# Antibody variants against a Ruminococcus DUF6756 family protein

The target was a DUF6756 family protein from Ruminococcus sp.: MKISNIINSGEAERAGMRLQIENIIKSCGIDRTRFHEYSKTGYPQVIARFLYTFTDFQKDARTDPVCLEYCFLRFRKEWEKLVIPYDWADMIGRTREYVSGKTDGKVFLILSHGWVYEGFIDEIMQVLGETDNHLSDFYIMSPKYDWLAAYCDDGDAMVLYEKRQV

The starting antibody Fv, numbered sequentially along each chain, was: VH: QVQLQQSGAELVKPGASVKLSCKASGYIFIYYYMHWVKQRPGQGLEWIGEIYPYNGNTNYNQIFEGKATLTVDKSSTTAYLQLSSLTSEDSAVYYCARGKYGKPALKYWGQGTSVTVSS VL: DIVMTQSPSSLTVTAGEKVTMTCKSSQSLYSSYNQLNALTWYQQIPGQPPKLLIYWASNRKSGVPDRFTGSGSGTDFTLTISSVQAEDLAVYYCQNHKSNVLTFGVGTKLELK

Modelled complex:
């Protein structure tokens, strides 16, 4: 039966992703005041508000909030959307440029398996550059919930969302 | 950067077995499913099954149970498809394709291996 | 297993024409978990492996020309090519990924006059 394989593979990937990031933080000497896992009491609220702010997901129909794959396909129309189809290296540079144009402060990094990190864009890009090039979907989001960048692994695209101007 | 390099064409006799390989590179092998797909000449695609290299767990299309065996070698990052008791119906191109938990679309494919079963 | 039925089996058209092909599933492909339809379209050029074209029914993979449009929901799905080009000569397959057994349609062959 496949059910146990699906659960085990999801749990294994989720655990392995966190361990990889922790190893990168140590090996690169990344300052944890500049990039760190978000608090265990706070991260569920970040995910809940991310879903409420950007998507039309009906919470009743989805009972596993740790799987955020393809959430960007359900983003509400009120968000202005720009798709940028690029390779990994170009995506890193464009993400850095976009986020730096929006804020000098910390932002959220949300992994599709439910890990939430907070940090400055330079440290986030350093961490992402040290991971494998084929992460699942992930999201870099304003702490004010008024913009985000989404990486769409299957589409090989970066998607930028901002509130529409009136 | 993701590459799936499949082994060369096979000419085999009825009743024999064959083992096809798919060498993976450019990603962390153990965290992605490997799928296998059959295509007979002039025919469509048939999903054979999948294997998760982390733990070796498999899921087969029931029509290939007893015919196909999926394995991996983690140290060489290679997936294998073994076909047993070959008949002319097994003459086909066999593809490997990489999948991921939660992302079922098959984005990366090997080049295919042709198997010809003839007496 | 979910049976995928594609029609027509083949099409012969002139370059620049609009082409529509269909894919029907024996069960709804709507995933309440993902809130999306679990249907993928592939393009296979002769002599090449299949290439991902459309995922989750209507989303083009990066680099796929915008003349390709996937649509539909539930059990009925359509791939449309708004103006066929010479490089579009291929077989097009739909694939179910709602169940744990992935199933393909038999394909629609597109030929140019």
């Amino acid at each position: 039966m496949k059910i146990s394989n699906i659960i085990n593979s999801g749990e294994a990937e989720r655990a392995g992703m966190r361990l990889q990031i922790e190893n990168i933080i140590k090996s690169c000497g990344i300052d944890r005041t500049r990039f760190h896992e978000y608090s265990k009491t706070g991260y569920p609220q970040v995910i809940a508000r991310f879903l409420y702010t950007f998507t039309d997901f009906q919470k009743d129909a989805r009972t596993d909030p740790v799987c955020l794959e393809y959430c960007f396909l359900r983003f509400r129309k009120e968000w202005e959307k720009l798709v940028i189809p690029y390779d990994w290296a170009d995506m890193i540079g464009r993400t850095r440029e976009y986020v730096s144009g929006k804020t000098d402060g910390k932002v959220f990094l949300i992994l599709s398996h439910g890990w939430v990190y907070e940090g400055f864009i330079d440290e986030i890009m350093q961490v992402l550059g040290e991971t494998d090039n084929h992460l699942s979907d992930f999201y870099i989001m304003s702490p004010k919930y008024d913009w985000l960048a989404a990486y769409c692994d299957d589409g090989d695209a970066m998607v930028l969302y901002e509130k529409r101007q009136v | 950067q993701v590459q799936l390099q499949q082994s060369g064409a096979e000419l085999v006799k009825p009743g024999a077995s064959v083992k096809l390989s798919c060498k993976a590179s450019g990603y962390i092998f153990i965290y992605y499913y490997m799928h296998w797909v059959k295509q007979r000449p002039g025919q469509g695609l048939e999903w054979i099954g999948e294997i998760y290299p982390y733990n070796g767990n498999t899921n087969y299309n029931q029509i290939f149970e007893g015919k196909a065996t999926l394995t991996v070698d983690k140290s060489s990052t290679t997936a294998y498809l073994q076909l047993s008791s070959l008949t002319s119906e097994d003459s086909a191109v066999y593809y490997c394709a990489r999948g991921k938990y939660g992302k079922p679309a098959l984005k990366y494919w090997g080049q295919g291996t042709s198997v010809t079963v003839s007496s | 297993d979910i049976v995928m039925t594609q029609s027509p089996s083949s099409l012969t058209v002139t370059a620049g024409e609009k082409v529509t092909m269909t894919c029907k599933s024996s069960q709804s492909l709507y995933s309440s978990y993902n809130q999306l339809n679990a249907l993928t379209w592939y393009q296979q050029i002769p002599g090449q492996p299949p290439k991902l074209l459309i995922y989750w029914a209507s989303n083009r993979k990066s680099g796929v020309p915008d003349r390709f449009t996937g649509s539909g929901s539930g059990t009925d799905f359509t791939l449309t090519i708004s103006s066929v080009q010479a490089e579009d000569l291929a077989v097009y397959y739909c694939q179910n990924h709602k169940s744990n057994v992935l199933t393909f349609g038999v394909g629609t062959k597109l030929e140019l006059k």

All structures and effects described here came from computation, and none was measured in an experiment.

## Contacts with target N5, S9 and D64

The first design, heavy Y33S with heavy N57D, scored about level with the starting antibody. Heavy Y33 had rested against target S9 and hydrogen-bonded to it, whereas serine made no lasting contact. Heavy D57 lost the asparagine's hydrogen bond to target N5 and only grazed N5 and N8. These bonds apparently contributed little, and the starting antibody remained the parent.

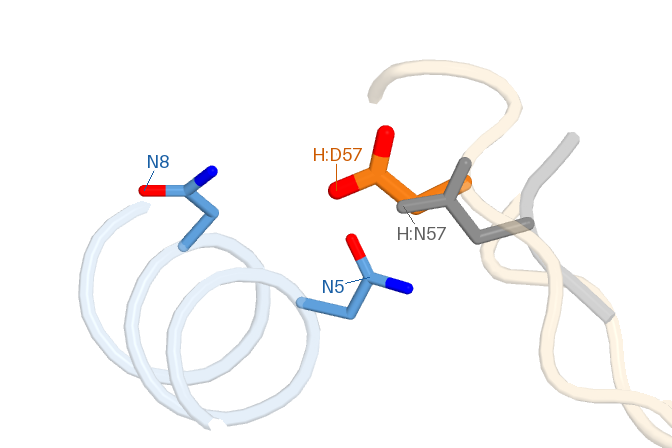
Heavy N57D beside target N5 and N8, with the old side chain gray, the new one orange and target residues blue. Here and below, any dashes link polar atoms that lie close in one sampled model; the description keeps to bonds found in a majority of the models.

Light S32L with light Y33G also left the score essentially unchanged. Light L32 brushed target A61, where serine had had no stable partner, while glycine gave up the tyrosine's hydrogen bond to target D64 and its packing against D64 and C67. Elsewhere, salt bridges to target D153 and D156 disappeared, but heavy Y101 and K107 gained hydrogen bonds to target D64 and the D154 backbone, respectively, which may have compensated. Neither replacement was kept.

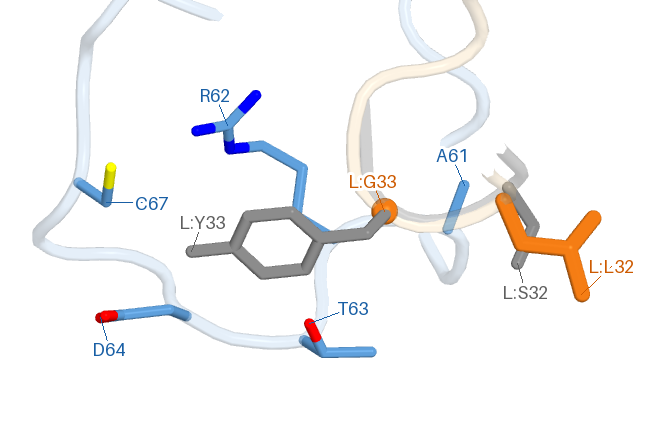
Light Y33G and S32L near target A61, R62, D64 and C67.

## Heavy CDR3 and the surrounding loops

Heavy Y31W with heavy K103G was expected to reduce affinity. In the parent, heavy Y31 lay against target G16, and heavy K103 formed salt bridges with target E69 and D137. The variant could not be placed reliably on the target. Removing a positive charge from an acidic patch was a plausible cause, but so was the larger ring.

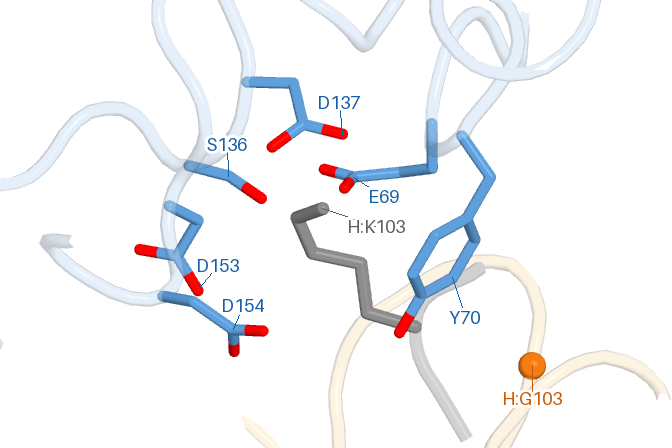
Heavy K103G with target E69, Y70, D137 and D154.

The design carrying heavy Y54S and heavy Y101F scored below the parent. Heavy Y54 had covered target A12, and heavy Y101 had met target I6 and G10. With the new binding mode uncertain, the cost could have come from losing either the first residue's ring or the second's hydroxyl.

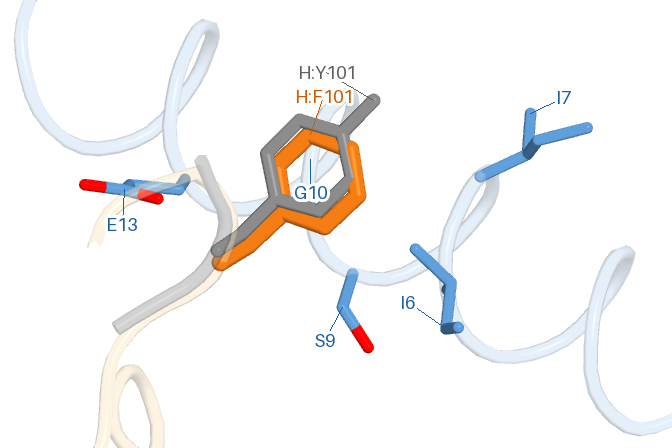
Heavy Y101F near target I6, S9, G10 and E13.

Heavy Y101G combined with light Y55S was inferior by the score. This removed both the ring facing target I6 and G10 and a framework ring that had spanned target Y70, C152, D154 and G155. No dependable complex emerged, although such small residues would probably have left both surfaces poorly covered.

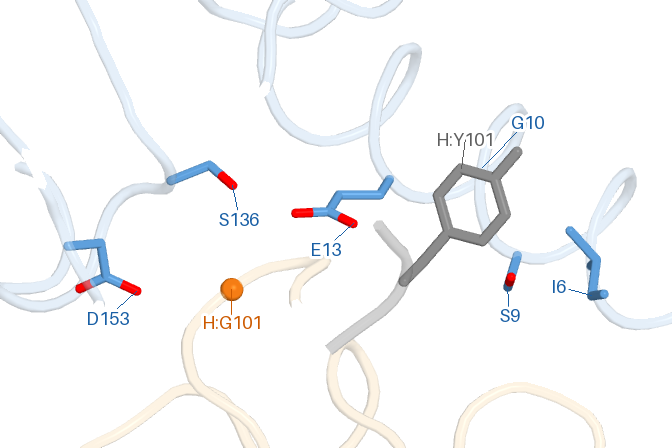
Heavy Y101G, laid onto the parent's pose, near target I6, S9 and G10.

Predicted affinity fell with heavy Y32R and light L36W. Heavy Y32 had hydrogen-bonded to the backbone of target H134, while light L36 had sat against target L73 and R74. Arginine may have failed to replace that bond, or tryptophan may have been too bulky, but the model was too uncertain to tell.

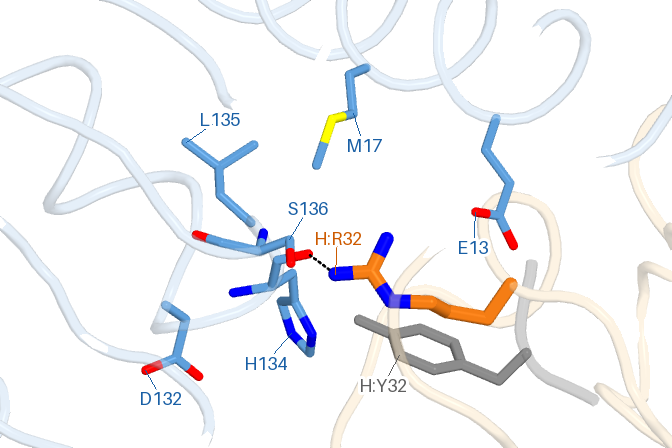
Heavy Y32R among target E13, M17, D132 and H134.

## Around target F57, L73 and R74

Heavy K107M with light Q35G scored below the parent. Heavy K107 had paired with target D153 and D156, salt bridges that methionine cannot form. Light Q35 had leaned on target F57 and R74, and its backbone had hydrogen-bonded to R74. Lost charge and packing were reasonable suspects, though the new contacts could not be established.

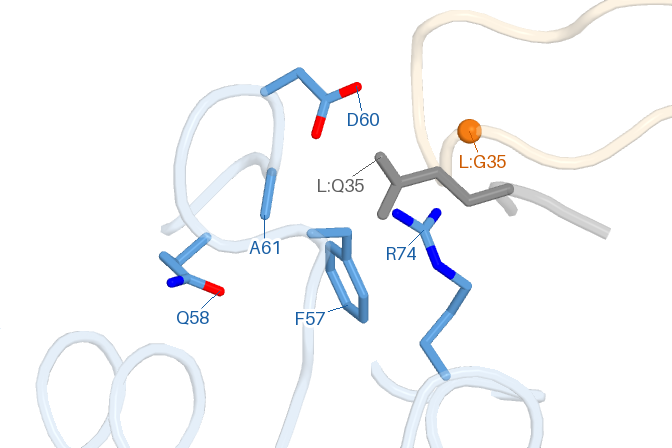
Light Q35G beside target F57, Q58, A61 and R74.

Light Q35M with light N59V was likewise expected to reduce affinity. Both exchanged an amide for a hydrophobic side chain, the first beside target F57 and R74 and the second beside target L73. No trustworthy pose was available to explain the result.

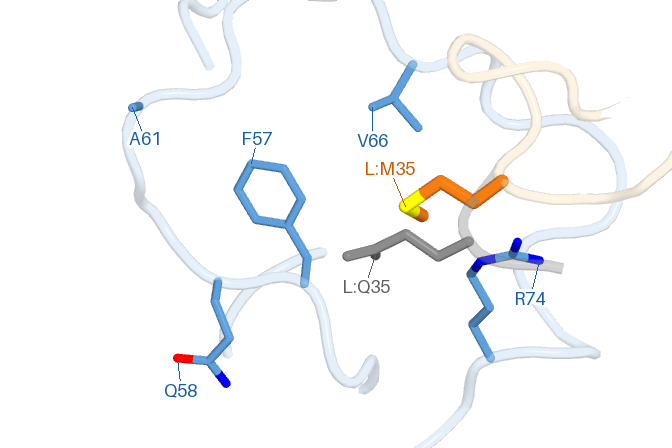
Light Q35M near target F57, Q58 and R74.

Heavy I28P with light L36F scored far above the parent. Heavy I28 had only skimmed target Q20, whereas proline settled against target H134. Light F36 kept the leucine's contacts with target L73 and R74 and also reached F57 and Y70, suggesting that a phenyl ring filled this aromatic patch more completely. Neither replacement was tested alone, so the gain belonged to the pair, and this design became the parent.

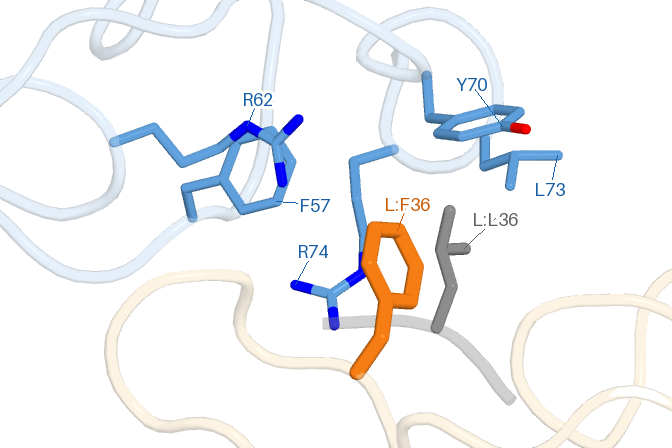
Light L36F with target F57, Y70, L73 and R74.

## The target's N-terminal segment and the flanking contacts

Heavy Y101W with light K98V was inferior to the new parent by the score. Light position 98 made no persistent contact with either side chain. Heavy W101 retained much of the tyrosine's packing and reached target P65, but lost its contact with target E13, including a hydrogen bond from the heavy backbone. The antibody shifted, and light CDR1 lost hydrogen bonds to target R62 and P65, perhaps to accommodate the larger ring.

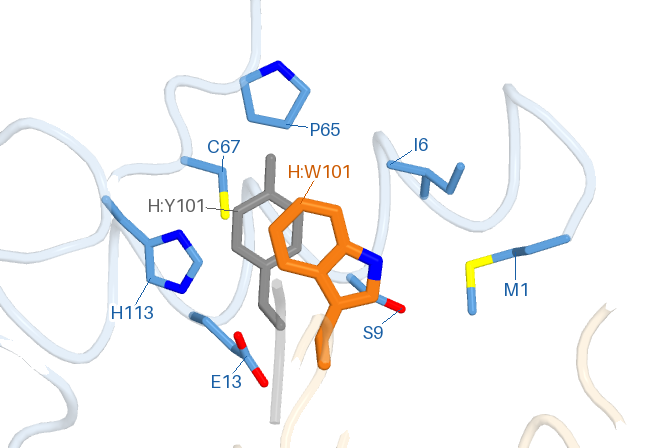
Heavy Y101W among target I6, E13, P65 and H113.

Heavy Y33N with heavy G102S was expected to enhance affinity, and both were carried forward. Heavy Y33 had engaged target S9 and E13, whereas asparagine hydrogen-bonded to target N5 and N8. Heavy S102 added a hydrogen bond to target E69, which glycine had scarcely reached.

The pose also moved, bringing heavy E50 and Y52 against target I7 and breaking a salt bridge between heavy K100 and target E13. The two small polar side chains seemed to suit a different fit against the target's N-terminal segment.

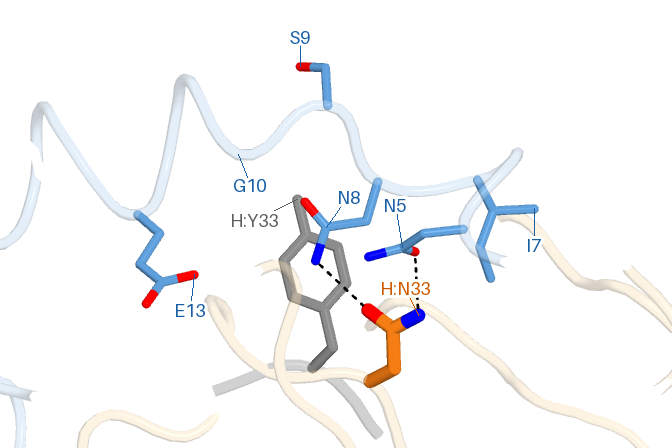
Heavy Y33N near target N5, N8, S9 and E13.

Heavy Y27L with light Y33M scored far below this parent. Heavy Y27 had made only glancing contact with target D132 and N133, and light Y33 now rested on target M1. The variant had no reliable pose, and those modest contacts hardly explained so large a drop.

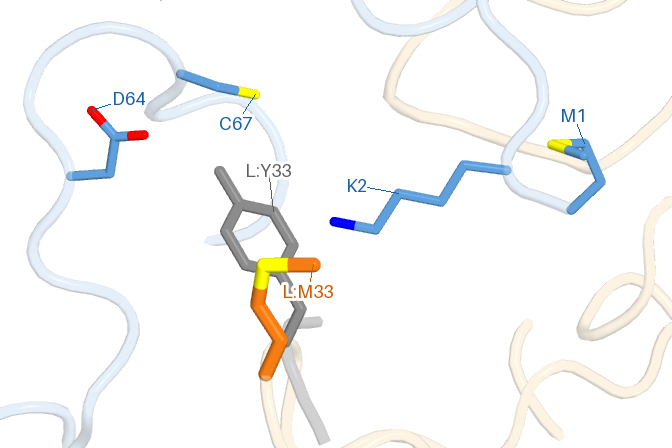
Light Y33M with target M1, K2, D64 and C67.

For light Y33E with light N100P, the expected result was a large reduction in affinity. Light P100 still met target I6, as asparagine had, but glutamate kept little of the tyrosine's contact with target M1. The ring may have mattered more in this pose than in the starting one, where a design with glycine was tolerated. Proline could also have strained light CDR3.

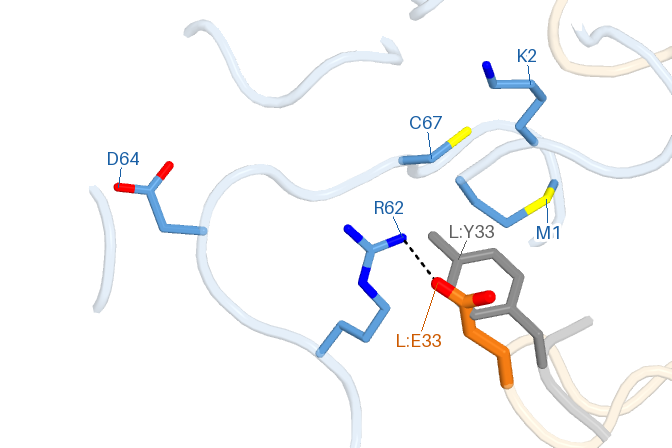
Light Y33E near target M1, K2, R62 and D64.

Heavy P28I with light K98A was superior by the score and became the parent. The restored heavy I28 lay against target H134 just as proline had, so that contact did not require proline here. Light A98 just reached target M1, where lysine had held no stable contact. Heavy Y52 and Y54 gained packing against target E11, while heavy K100 and K107 each lost a hydrogen bond. The local contacts gave no clear reason for the gain.

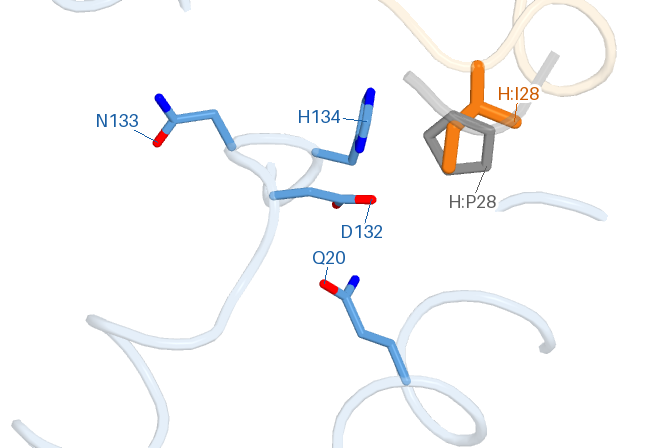
Heavy P28I beside target Q20, N133 and H134.

Light S31V with light Q35W scored far below the parent. Valine lost the serine's hydrogen bond to the target M1 backbone and its contact with target I3. Tryptophan still touched target Q58 and R74, but lost the hydrogen bonds to both and the packing against F57 and A61. The antibody shifted, and heavy I28 left target H134. The original polar residues had probably helped hold light CDR1 in place.

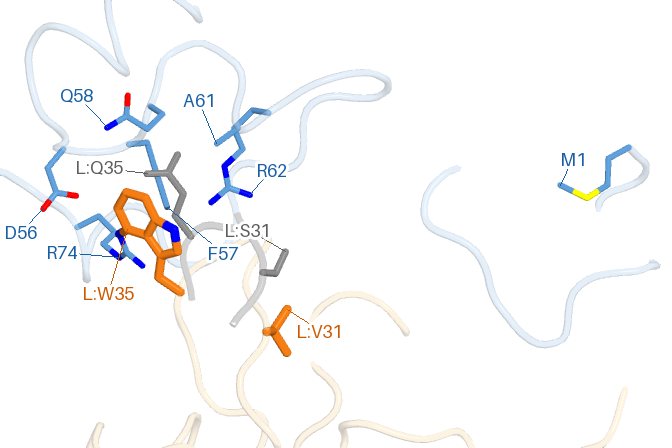
Light Q35W and S31V with target M1, F57, Q58 and R74.

## What the predictions favored

The best design carried heavy Y33N and G102S with light L36F and K98A, and it scored far above the start in a confidently modelled complex: VH: QVQLQQSGAELVKPGASVKLSCKASGYIFIYYNMHWVKQRPGQGLEWIGEIYPYNGNTNYNQIFEGKATLTVDKSSTTAYLQLSSLTSEDSAVYYCARGKYSKPALKYWGQGTSVTVSS VL: DIVMTQSPSSLTVTAGEKVTMTCKSSQSLYSSYNQFNALTWYQQIPGQPPKLLIYWASNRKSGVPDRFTGSGSGTDFTLTISSVQAEDLAVYYCQNHASNVLTFGVGTKLELK

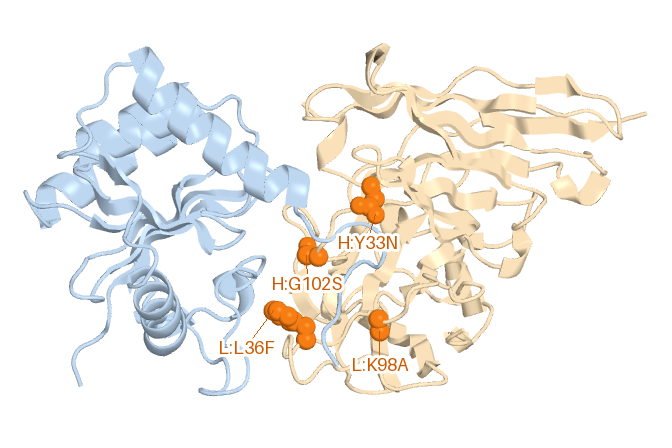
The final complex, with the target pale blue, the antibody pale orange and side chains differing from the start as orange spheres.

The predictions favored aromatic coverage of target F57, Y70, L73 and R74, supplied by light F36 with help from light Y55 and W56. Along the target's N-terminal segment, they favored small hydrogen-bonding residues at heavy N33, light S31 and light N34, flanked by tyrosines at heavy 52, 54 and 101 and light 33. Glutamine at light 35 provided both packing and hydrogen bonding. Acidic target residues had complementary partners, with heavy K100 and S102 meeting E69 and heavy K107 meeting D154.

The predictions argued against designs that introduced tryptophan at these contacts, replaced heavy Y101 or light Q35, removed the lysines at heavy 103 or 107, or replaced light Y33 once it faced the target's N-terminus. Because every replacement came with a partner, each of these single-position preferences remained an inference.